Interviewer: An exposed valine sits near the end of a helix in the target, ribonuclease VapC from an Actinomycetes bacterium. A 63-residue minibinder is modelled over it.

The target: MLVLDTSVLVYASGADHPLREPAVRLLHDVVAARISATTTPEVLQEYAHVRARRRDRAGAFAQAERFAELLGPLTIVNTRDVLEGLRIWSQTSSLGAFDSVVAAVAISHGWEAVSSDRGFGSVAGLKWIDLAGY

The starting binder: MTIEERAEGRRRRFLPVFERVFKHSKSPRNRRAAREGLKALAKKDYATIAKNFLVVLFNAGDN

Backbone model:
Amino acid sequence: MLVLDTSVLVYASGADHPLREPAVRLLHDVVAARISATTTPEVLQEYAHVRARRRDRAGAFAQAERFAELLGPLTIVNTRDVLEGLRIWSQTSSLGAFDSVVAAVAISHGWEAVSSDRGFGSVAGLKWIDLAGY
Amino acid sequence: MTIEERAEGRRRRFLPVFERVFKHSKSPRNRRAAREGLKALAKKDYATIAKNFLVVLFNAGDN
């Protein structure tokens, strides 16, 4: 099982960028059922925020809703996940608090996290897939 | 779980998406993709289902 961070969704749906092709290829594999992937409700919230800056809120909602339909059932982030993520964050300088919670979710389930952020590579016990190498 | 079992689970999720897009989208491209997706779902043509779902996914802002 893969857990996707916001960067995967942003690059797949954004303007031309070298990371768009691997992001689209990954999502194609998910849609074709060759791989299994999920995300968190909080990733979709962040995605919608980022997307609304480039488009509009109605379009951002429509896009986020479609990702929820593809990547569902979403992985619920509980208090334990947040606190474990904040513990990871407190012990590293290379990953932000939000992404550290995504890392904690991946670790707790034995899943791999997919992201373009190299800071994921510094998290002990995390199986990280660099989006650039997909 | 097999690829076939995962693909069948996706069929159940994609059907209502294609139905809503076909009935309600103002985008001819998205409506065509939804119609083709519905036909492909009936035939269990998973490659065609995937192709058309990606169209409605990446162009959801045009609805």

How do they meet?

Designer: That valine is Val31. The binder's first and third helices cover it and the target's nearby Leu70. These structures and binding effects all come from computation, not measurement. Edits are always in the binder, and the partners I name for a binder residue are in the target. Each variant is compared with the incumbent, the best design so far.

Interviewer: Binder Ile3 grazes Ala33, Phe53 rests on Val31, Arg66 and Leu70, and Leu54 on His28 and Val31. How would I3Y, F53V and L54W change engagement?

Designer: They weaken predicted engagement greatly, leaving no reliable pose. Shrinking one central side chain while enlarging its neighbour may spoil the fit, but the edits can't be separated.

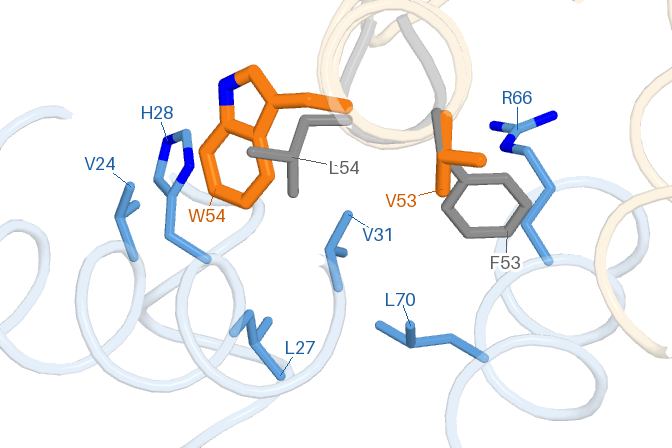
L54W and F53V near target His28, Val31 and Leu70, with old side chains gray, new ones orange and target residues blue. Each close-up shows one of several predicted models, with close polar atoms joined by dashes; a bond that most other predictions lack is treated as absent in the text.

Interviewer: Phe14, in the first helix, lies against Val31 and Leu70. Does F14Y favour binding?

Designer: It is predicted to make little difference. Tyrosine keeps both contacts and hydrogen-bonds to Val31's backbone, but binder Arg6 loses its bond to Ala33, perhaps cancelling the gain.

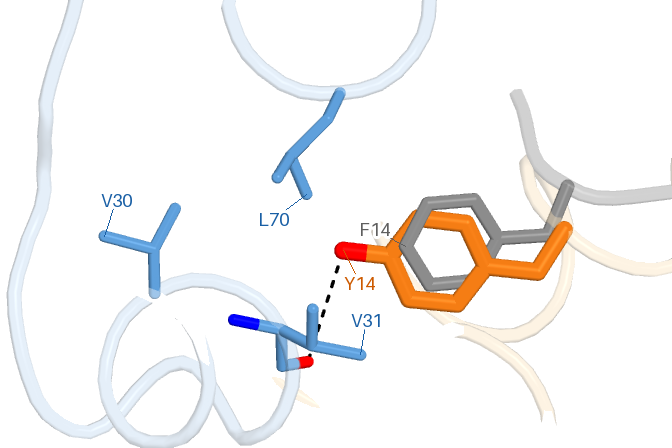
F14Y beside target Val30, Val31 and Leu70.

Interviewer: Back to Phe53, over Val31, Arg66 and Leu70. Does F53W bind less well?

Designer: No, about as well in the model. Tryptophan keeps Val31 and trades the others for Glu69, so a larger ring seems tolerated without benefit.

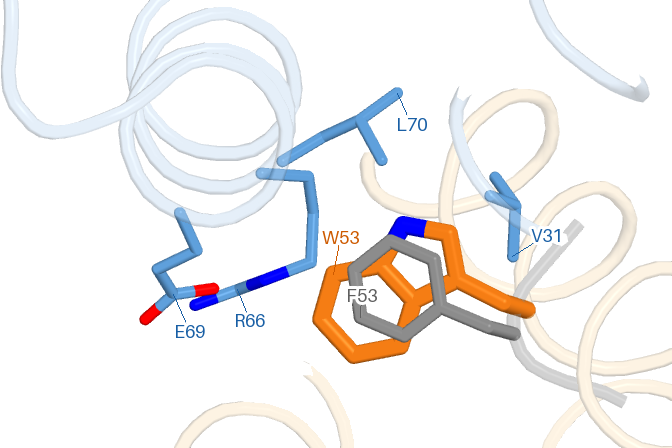
F53W with target Val31, Arg66, Glu69 and Leu70.

Interviewer: Suppose F53Y, at that same spot, came with L57M. Leu57 leans on Arg66 and Phe67, and its backbone bonds to Gln63.

Designer: Predicted binding weakens, and the pose becomes uncertain. A hydroxyl may sit poorly in this greasy patch, or flexible methionine may fill it less snugly than leucine.

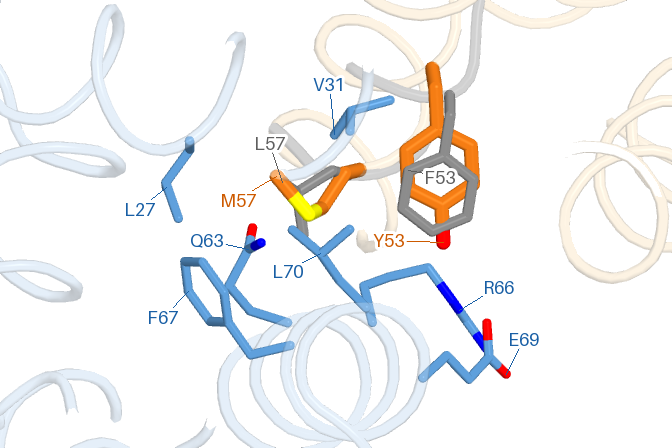
L57M and F53Y near target Val31, Gln63, Arg66, Phe67 and Leu70.

Interviewer: Val21 only brushes Arg66. Is binding worse or better with V21T?

Designer: Neither, by prediction. Threonine makes no lasting contact, and although binder Arg10 shifts toward Leu70, position 21 looks peripheral.

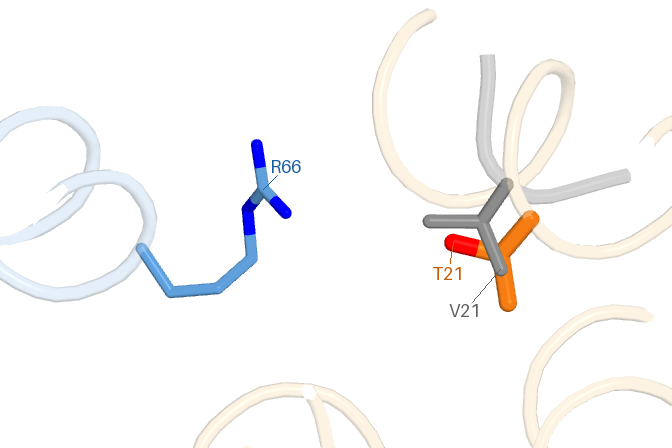
V21T near target Arg66.

Interviewer: Leu54 meets His28 and Val31 from the third helix. Is L54P deleterious?

Designer: Yes, the model finds it so. Proline touches the same residues, so contacts explain little. It lacks the backbone amide hydrogen a helix needs and probably strains this one.

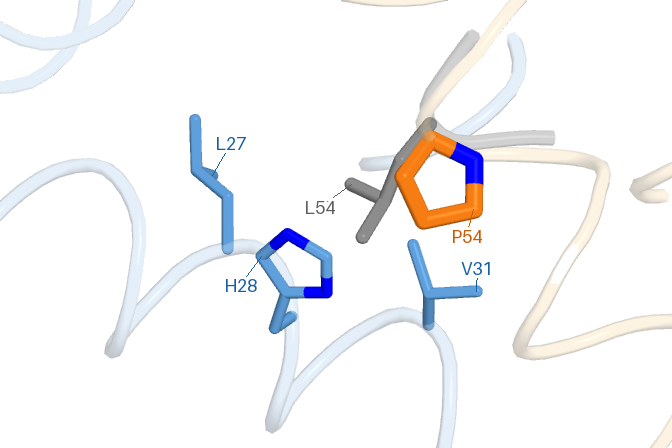
L54P against target Leu27, His28 and Val31.

Interviewer: Arg10 bonds to Val30's backbone and lies along Val30, Val31 and Ala33. Ala60, in a loop, touches Ala62 and Gln63. What do R10E and A60I do to engagement?

Designer: They weaken it in the prediction, and no dependable pose emerges. Glutamate can't donate a hydrogen bond to a backbone carbonyl as arginine does, though bulk at 60 could also be responsible.

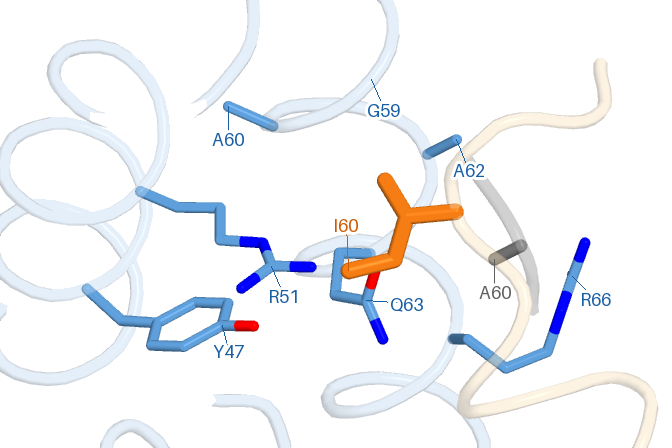
A60I, with the variant laid onto the earlier pose, near target Gly59, Ala62, Gln63 and Arg66.

Interviewer: Ala47, in the third helix, has no steady partner. Does A47D favour or disfavour binding?

Designer: It strongly favours predicted binding and becomes the incumbent. Aspartate nestles against His28 and forms a salt bridge with Arg34, while binder Tyr46 picks up Ala32. The likely reason is that an idle position now complements a positive charge beside the hydrophobic patch.

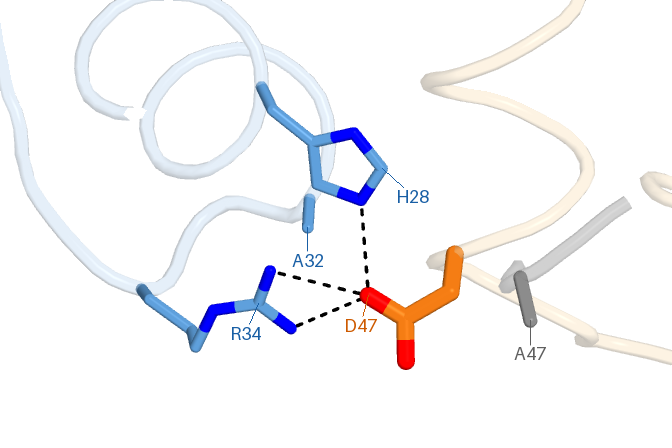
A47D with target His28, Ala32 and Arg34.

Interviewer: Arg6 now bonds to Ala32's backbone and touches Ala33, while Phe53 covers Val31 and Leu70. Does a variant with R6N and F53G bind less well?

Designer: Yes, far less well in the model, with no trustworthy pose. Asparagine has less reach, and glycine both removes the ring and loosens the helix. Either could be enough.

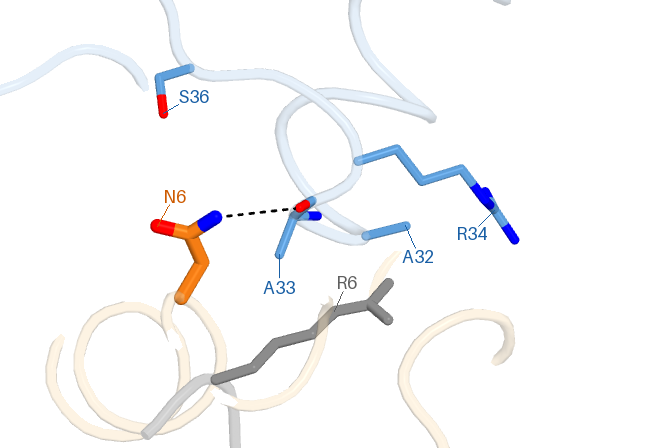
R6N near target Ala32, Ala33, Arg34 and Ser36.

Interviewer: Suppose R13W, V17A and D47E were introduced. Arg13 bonds to the backbone of Glu69, Leu70 and Gly72, Val17 touches Arg66, and Asp47 holds His28 and Arg34.

Designer: Binding is expected to weaken sharply. Tryptophan and alanine only skim the target, and glutamate keeps the salt bridge but loses His28. Arginine suits the free carbonyls at a helix end, so its loss plausibly contributes.

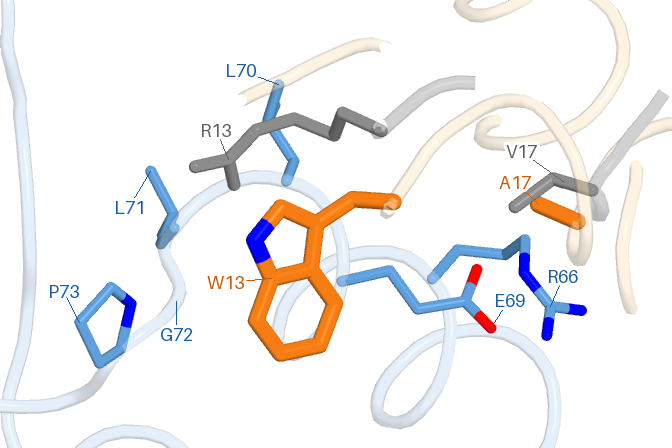
R13W and V17A near target Arg66, Glu69, Leu70 and Gly72.

Interviewer: Phe14 and Phe53 both cover Val31 and Leu70, and Ala50 sits against His28 and Val31. Is binding worse or better with F14L, A50V and F53Y?

Designer: Much worse, as modelled. Neither Leu14 nor Tyr53 reaches Leu70. Val50 adds Ala32, but binder Asp47 loses its salt bridge, so the extra bulk may shift the helix.

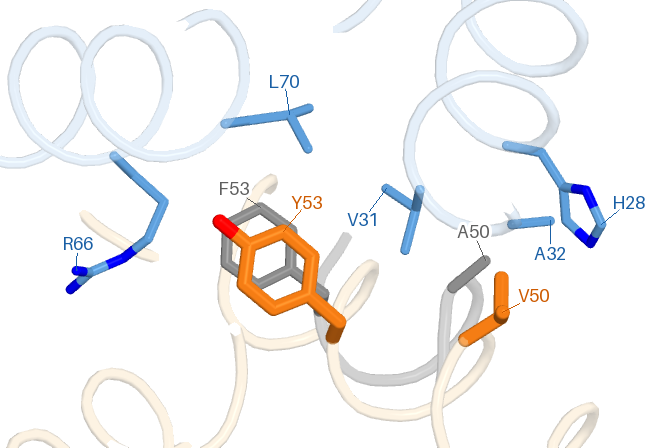
A50V and F53Y with target His28, Val31, Ala32 and Leu70.

Interviewer: Is combining D47A, F53W and G61A deleterious? Asp47 has His28 and Arg34, Phe53 has Val31 and Leu70, and Gly61 grazes Gly59 and Ala62.

Designer: Yes, severely so in the prediction. Trp53 touches Val31, Arg66 and Glu69, and Ala61 meets Gly59, but Ala47 holds nothing. Since F53W alone was neutral earlier, the lost aspartate is the main suspect.

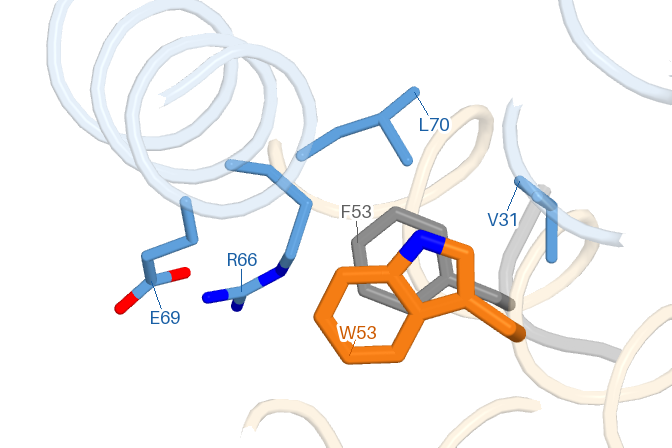
F53W among target Val31, Arg66, Glu69 and Leu70.

Interviewer: Ile49 barely reaches Val31, and Ala60 touches Ala62 and Gln63. How would I49W and A60P change engagement?

Designer: They strengthen predicted engagement, and both enter the incumbent. Trp49 remains marginal, while Pro60 meets Ala62 and Arg66. The binder's Met1 gains Pro73 and its Ile3 gains Ala33 and Ile35, though Phe14 leaves Val31 and Leu70. Proline may stiffen the loop, but neither edit is tested alone.

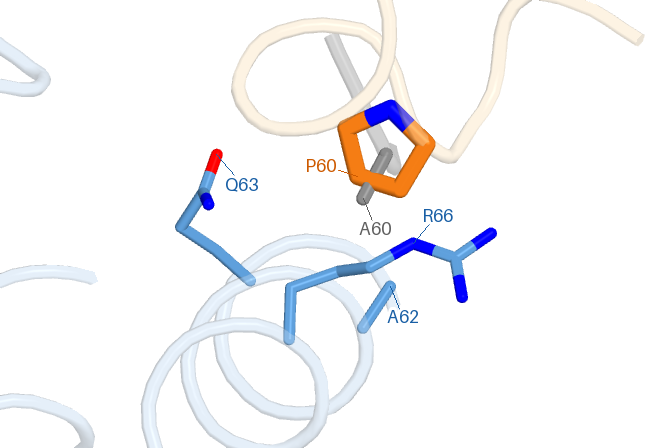
A60P beside target Ala62, Gln63 and Arg66.

Interviewer: Glu4 brushes Ala33, Phe53 covers Val31 and Leu70, and Leu54 now meets Leu27 and His28. Do E4I, F53Y and L54V favour binding?

Designer: They strongly disfavour it in the model. Ile4 stays marginal and Val54 adds Val31, but Tyr53 again misses Leu70. That lost packing may matter, as may valine's poorer fit to a helix.

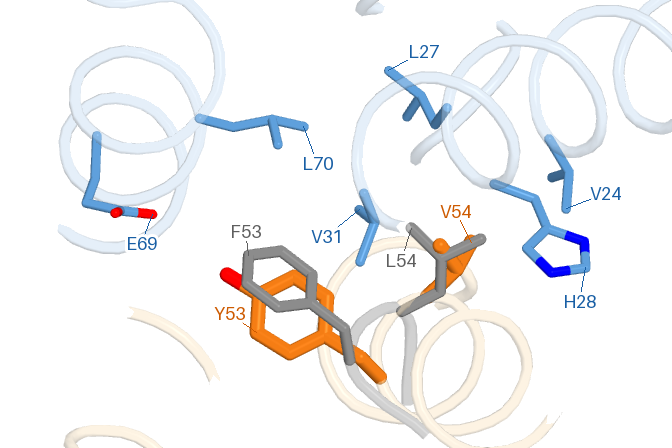
L54V and F53Y near target Leu27, His28, Val31 and Leu70.

Interviewer: Arg6 now touches the target's Met1 and bonds to the backbone of Ala37, Leu71 and Gly72. Leu54 meets Leu27 and His28, and Pro60 meets Ala62 and Arg66. Does a variant with R6I, L54I and P60Y bind less well?

Designer: Yes, predicted binding is far poorer. Ile54 keeps its partners, but Tyr60 finds none and Ile6 just grazes Gly72. Isoleucine's side chain can't hydrogen-bond, which probably accounts for part of the loss.

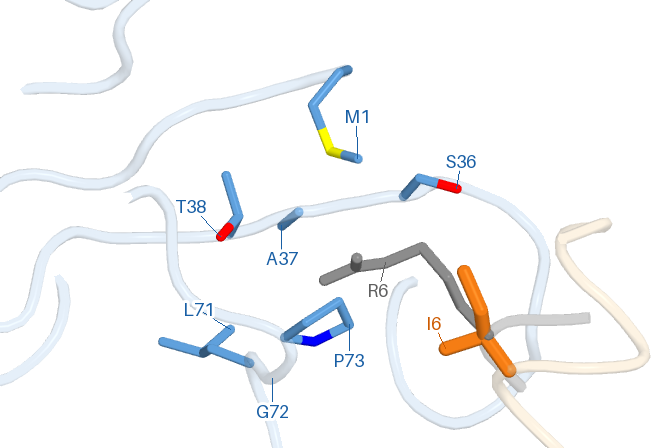
R6I near target Met1, Ala37, Leu71 and Gly72.

Interviewer: Suppose we take I3H, F14Y and F53I. Ile3 rests on Ala33 and Ile35, Phe14 on Arg66 and Glu69, and Phe53 on Val31 and Leu70.

Designer: Binding is computed to weaken greatly. His3 only skims its neighbours, Tyr14 keeps just Glu69, and Ile53 just Val31. F14Y was harmless in an earlier setting, so I suspect the thinner hydrophobic packing at 3 and 53.

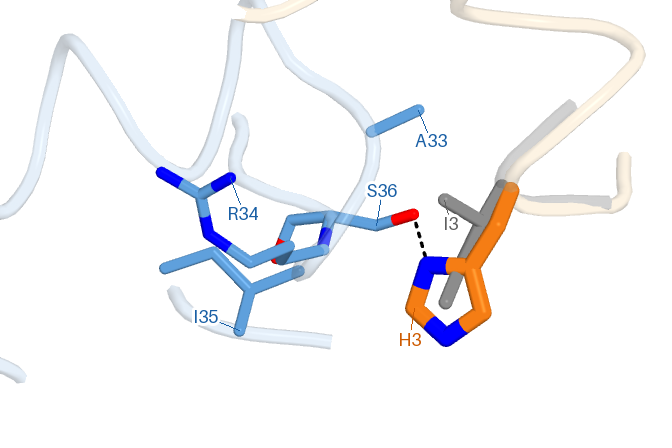
I3H beside target Ala33, Arg34, Ile35 and Ser36.

Interviewer: Is binding worse or better with I3D, E36A and K51E? Ile3 has Ala33 and Ile35, Glu36 in the second helix has no steady partner, and Lys51 brushes His28.

Designer: Far worse, by prediction. Ala36 and Glu51 change no contacts of their own, but Asp3 leaves the target, and the binder's Met1 and Arg6 lose contacts too. A charge probably can't replace isoleucine on that nonpolar spot.

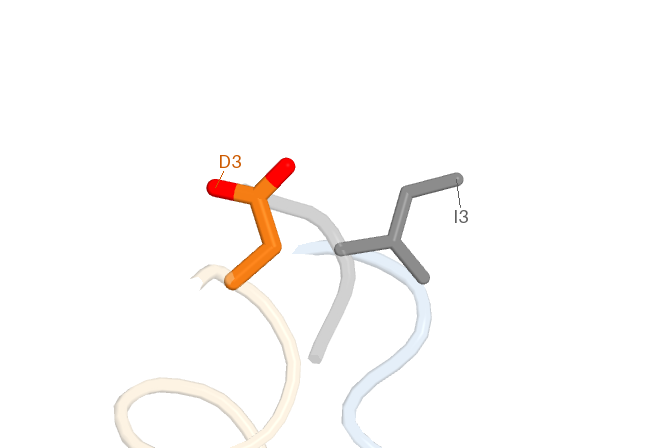
I3D, with the old binder laid onto the new pose and no target residue close enough to draw.

Interviewer: Tyr46 now just grazes Ala32, Trp49 grazes Val31, and Gly61 has no steady partner. Are Y46N, W49I and G61A deleterious?

Designer: No, they are predicted to be advantageous, and all are carried forward. Asn46 settles against Ala32 and the restored Ile49 against Val31, while Ala61 makes no lasting contact. Smaller side chains may let the third helix sit closer, though the credit can't be divided.

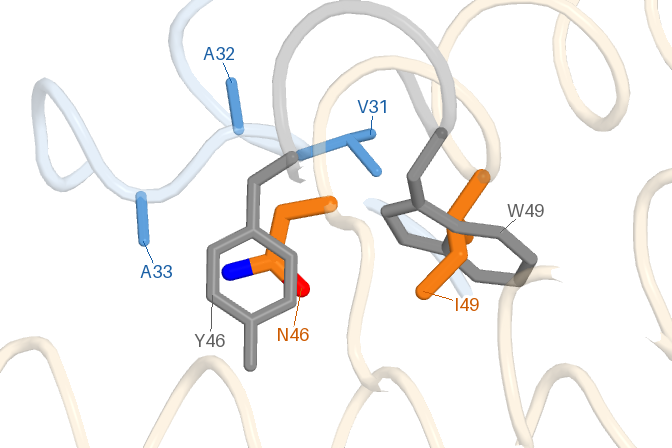
Y46N and W49I with target Val31, Ala32 and Ala33.

Interviewer: Ile3 lies along Ala33, Arg34 and Ile35, Asn46 touches Ala32, and Asn63 has no steady partner. How would I3G, N46L and N63H change engagement?

Designer: They weaken modelled engagement considerably. Leu46 keeps Ala32 and His63 finds Ala58, but Gly3 holds nothing, and the binder's Met1 and Arg6 again lose contacts. That suggests Ile3 helps seat the start of the first helix.

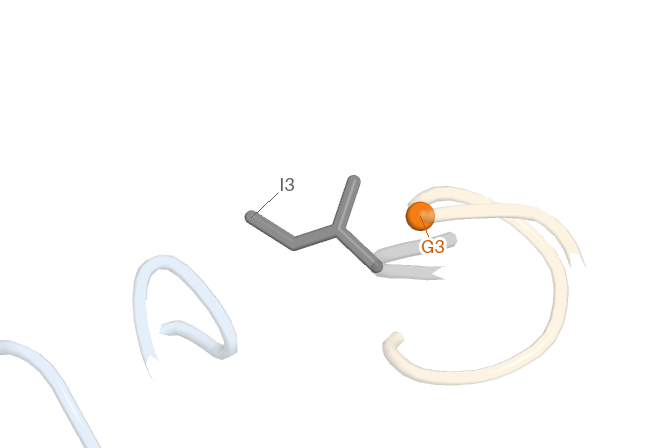
I3G, with the old binder laid onto the new pose and no target residue near enough to show.

Interviewer: Which design is best overall?

Designer: The one carrying Y46N, A47D, A60P and G61A. It has a confident modelled interface and is predicted to bind far better than the start.

Its sequence: MTIEERAEGRRRRFLPVFERVFKHSKSPRNRRAAREGLKALAKKDNDTIAKNFLVVLFNPADN

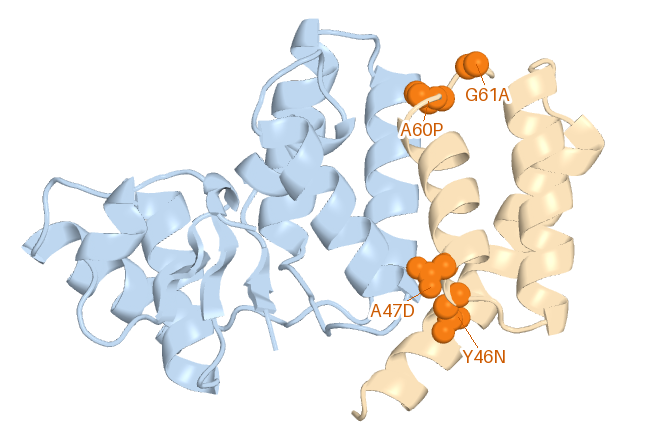
The whole final complex, target pale blue and binder pale orange, with side chains that differ from the start as orange spheres.

Interviewer: So what does this target want from a binder?

Designer: The predictions favour hydrophobic cover over the target's Val31 and Leu70, supplied by binder Phe14, Ile49, a small Ala50 and Phe53. Tyrosine at 14 and tryptophan at 53 are tolerated singly. Leu54, Leu57 and Phe58 extend that cover to His28, Phe67 and Val24, and Ile3 suits the stretch from Ala33 to Ile35.

Around that core, they favour aspartate at 47, facing Arg34 and His28, which is the clearest single gain. They also favour arginines at 6, 10 and 13 to bond with exposed target backbone. Asn46 and Pro60 suit the edges, although each arrives with other edits.

They disfavour proline at 54 and, judging from combined edits, small side chains or tyrosine at 53, polar residues or glycine at 3, and replacing those arginines or Asp47.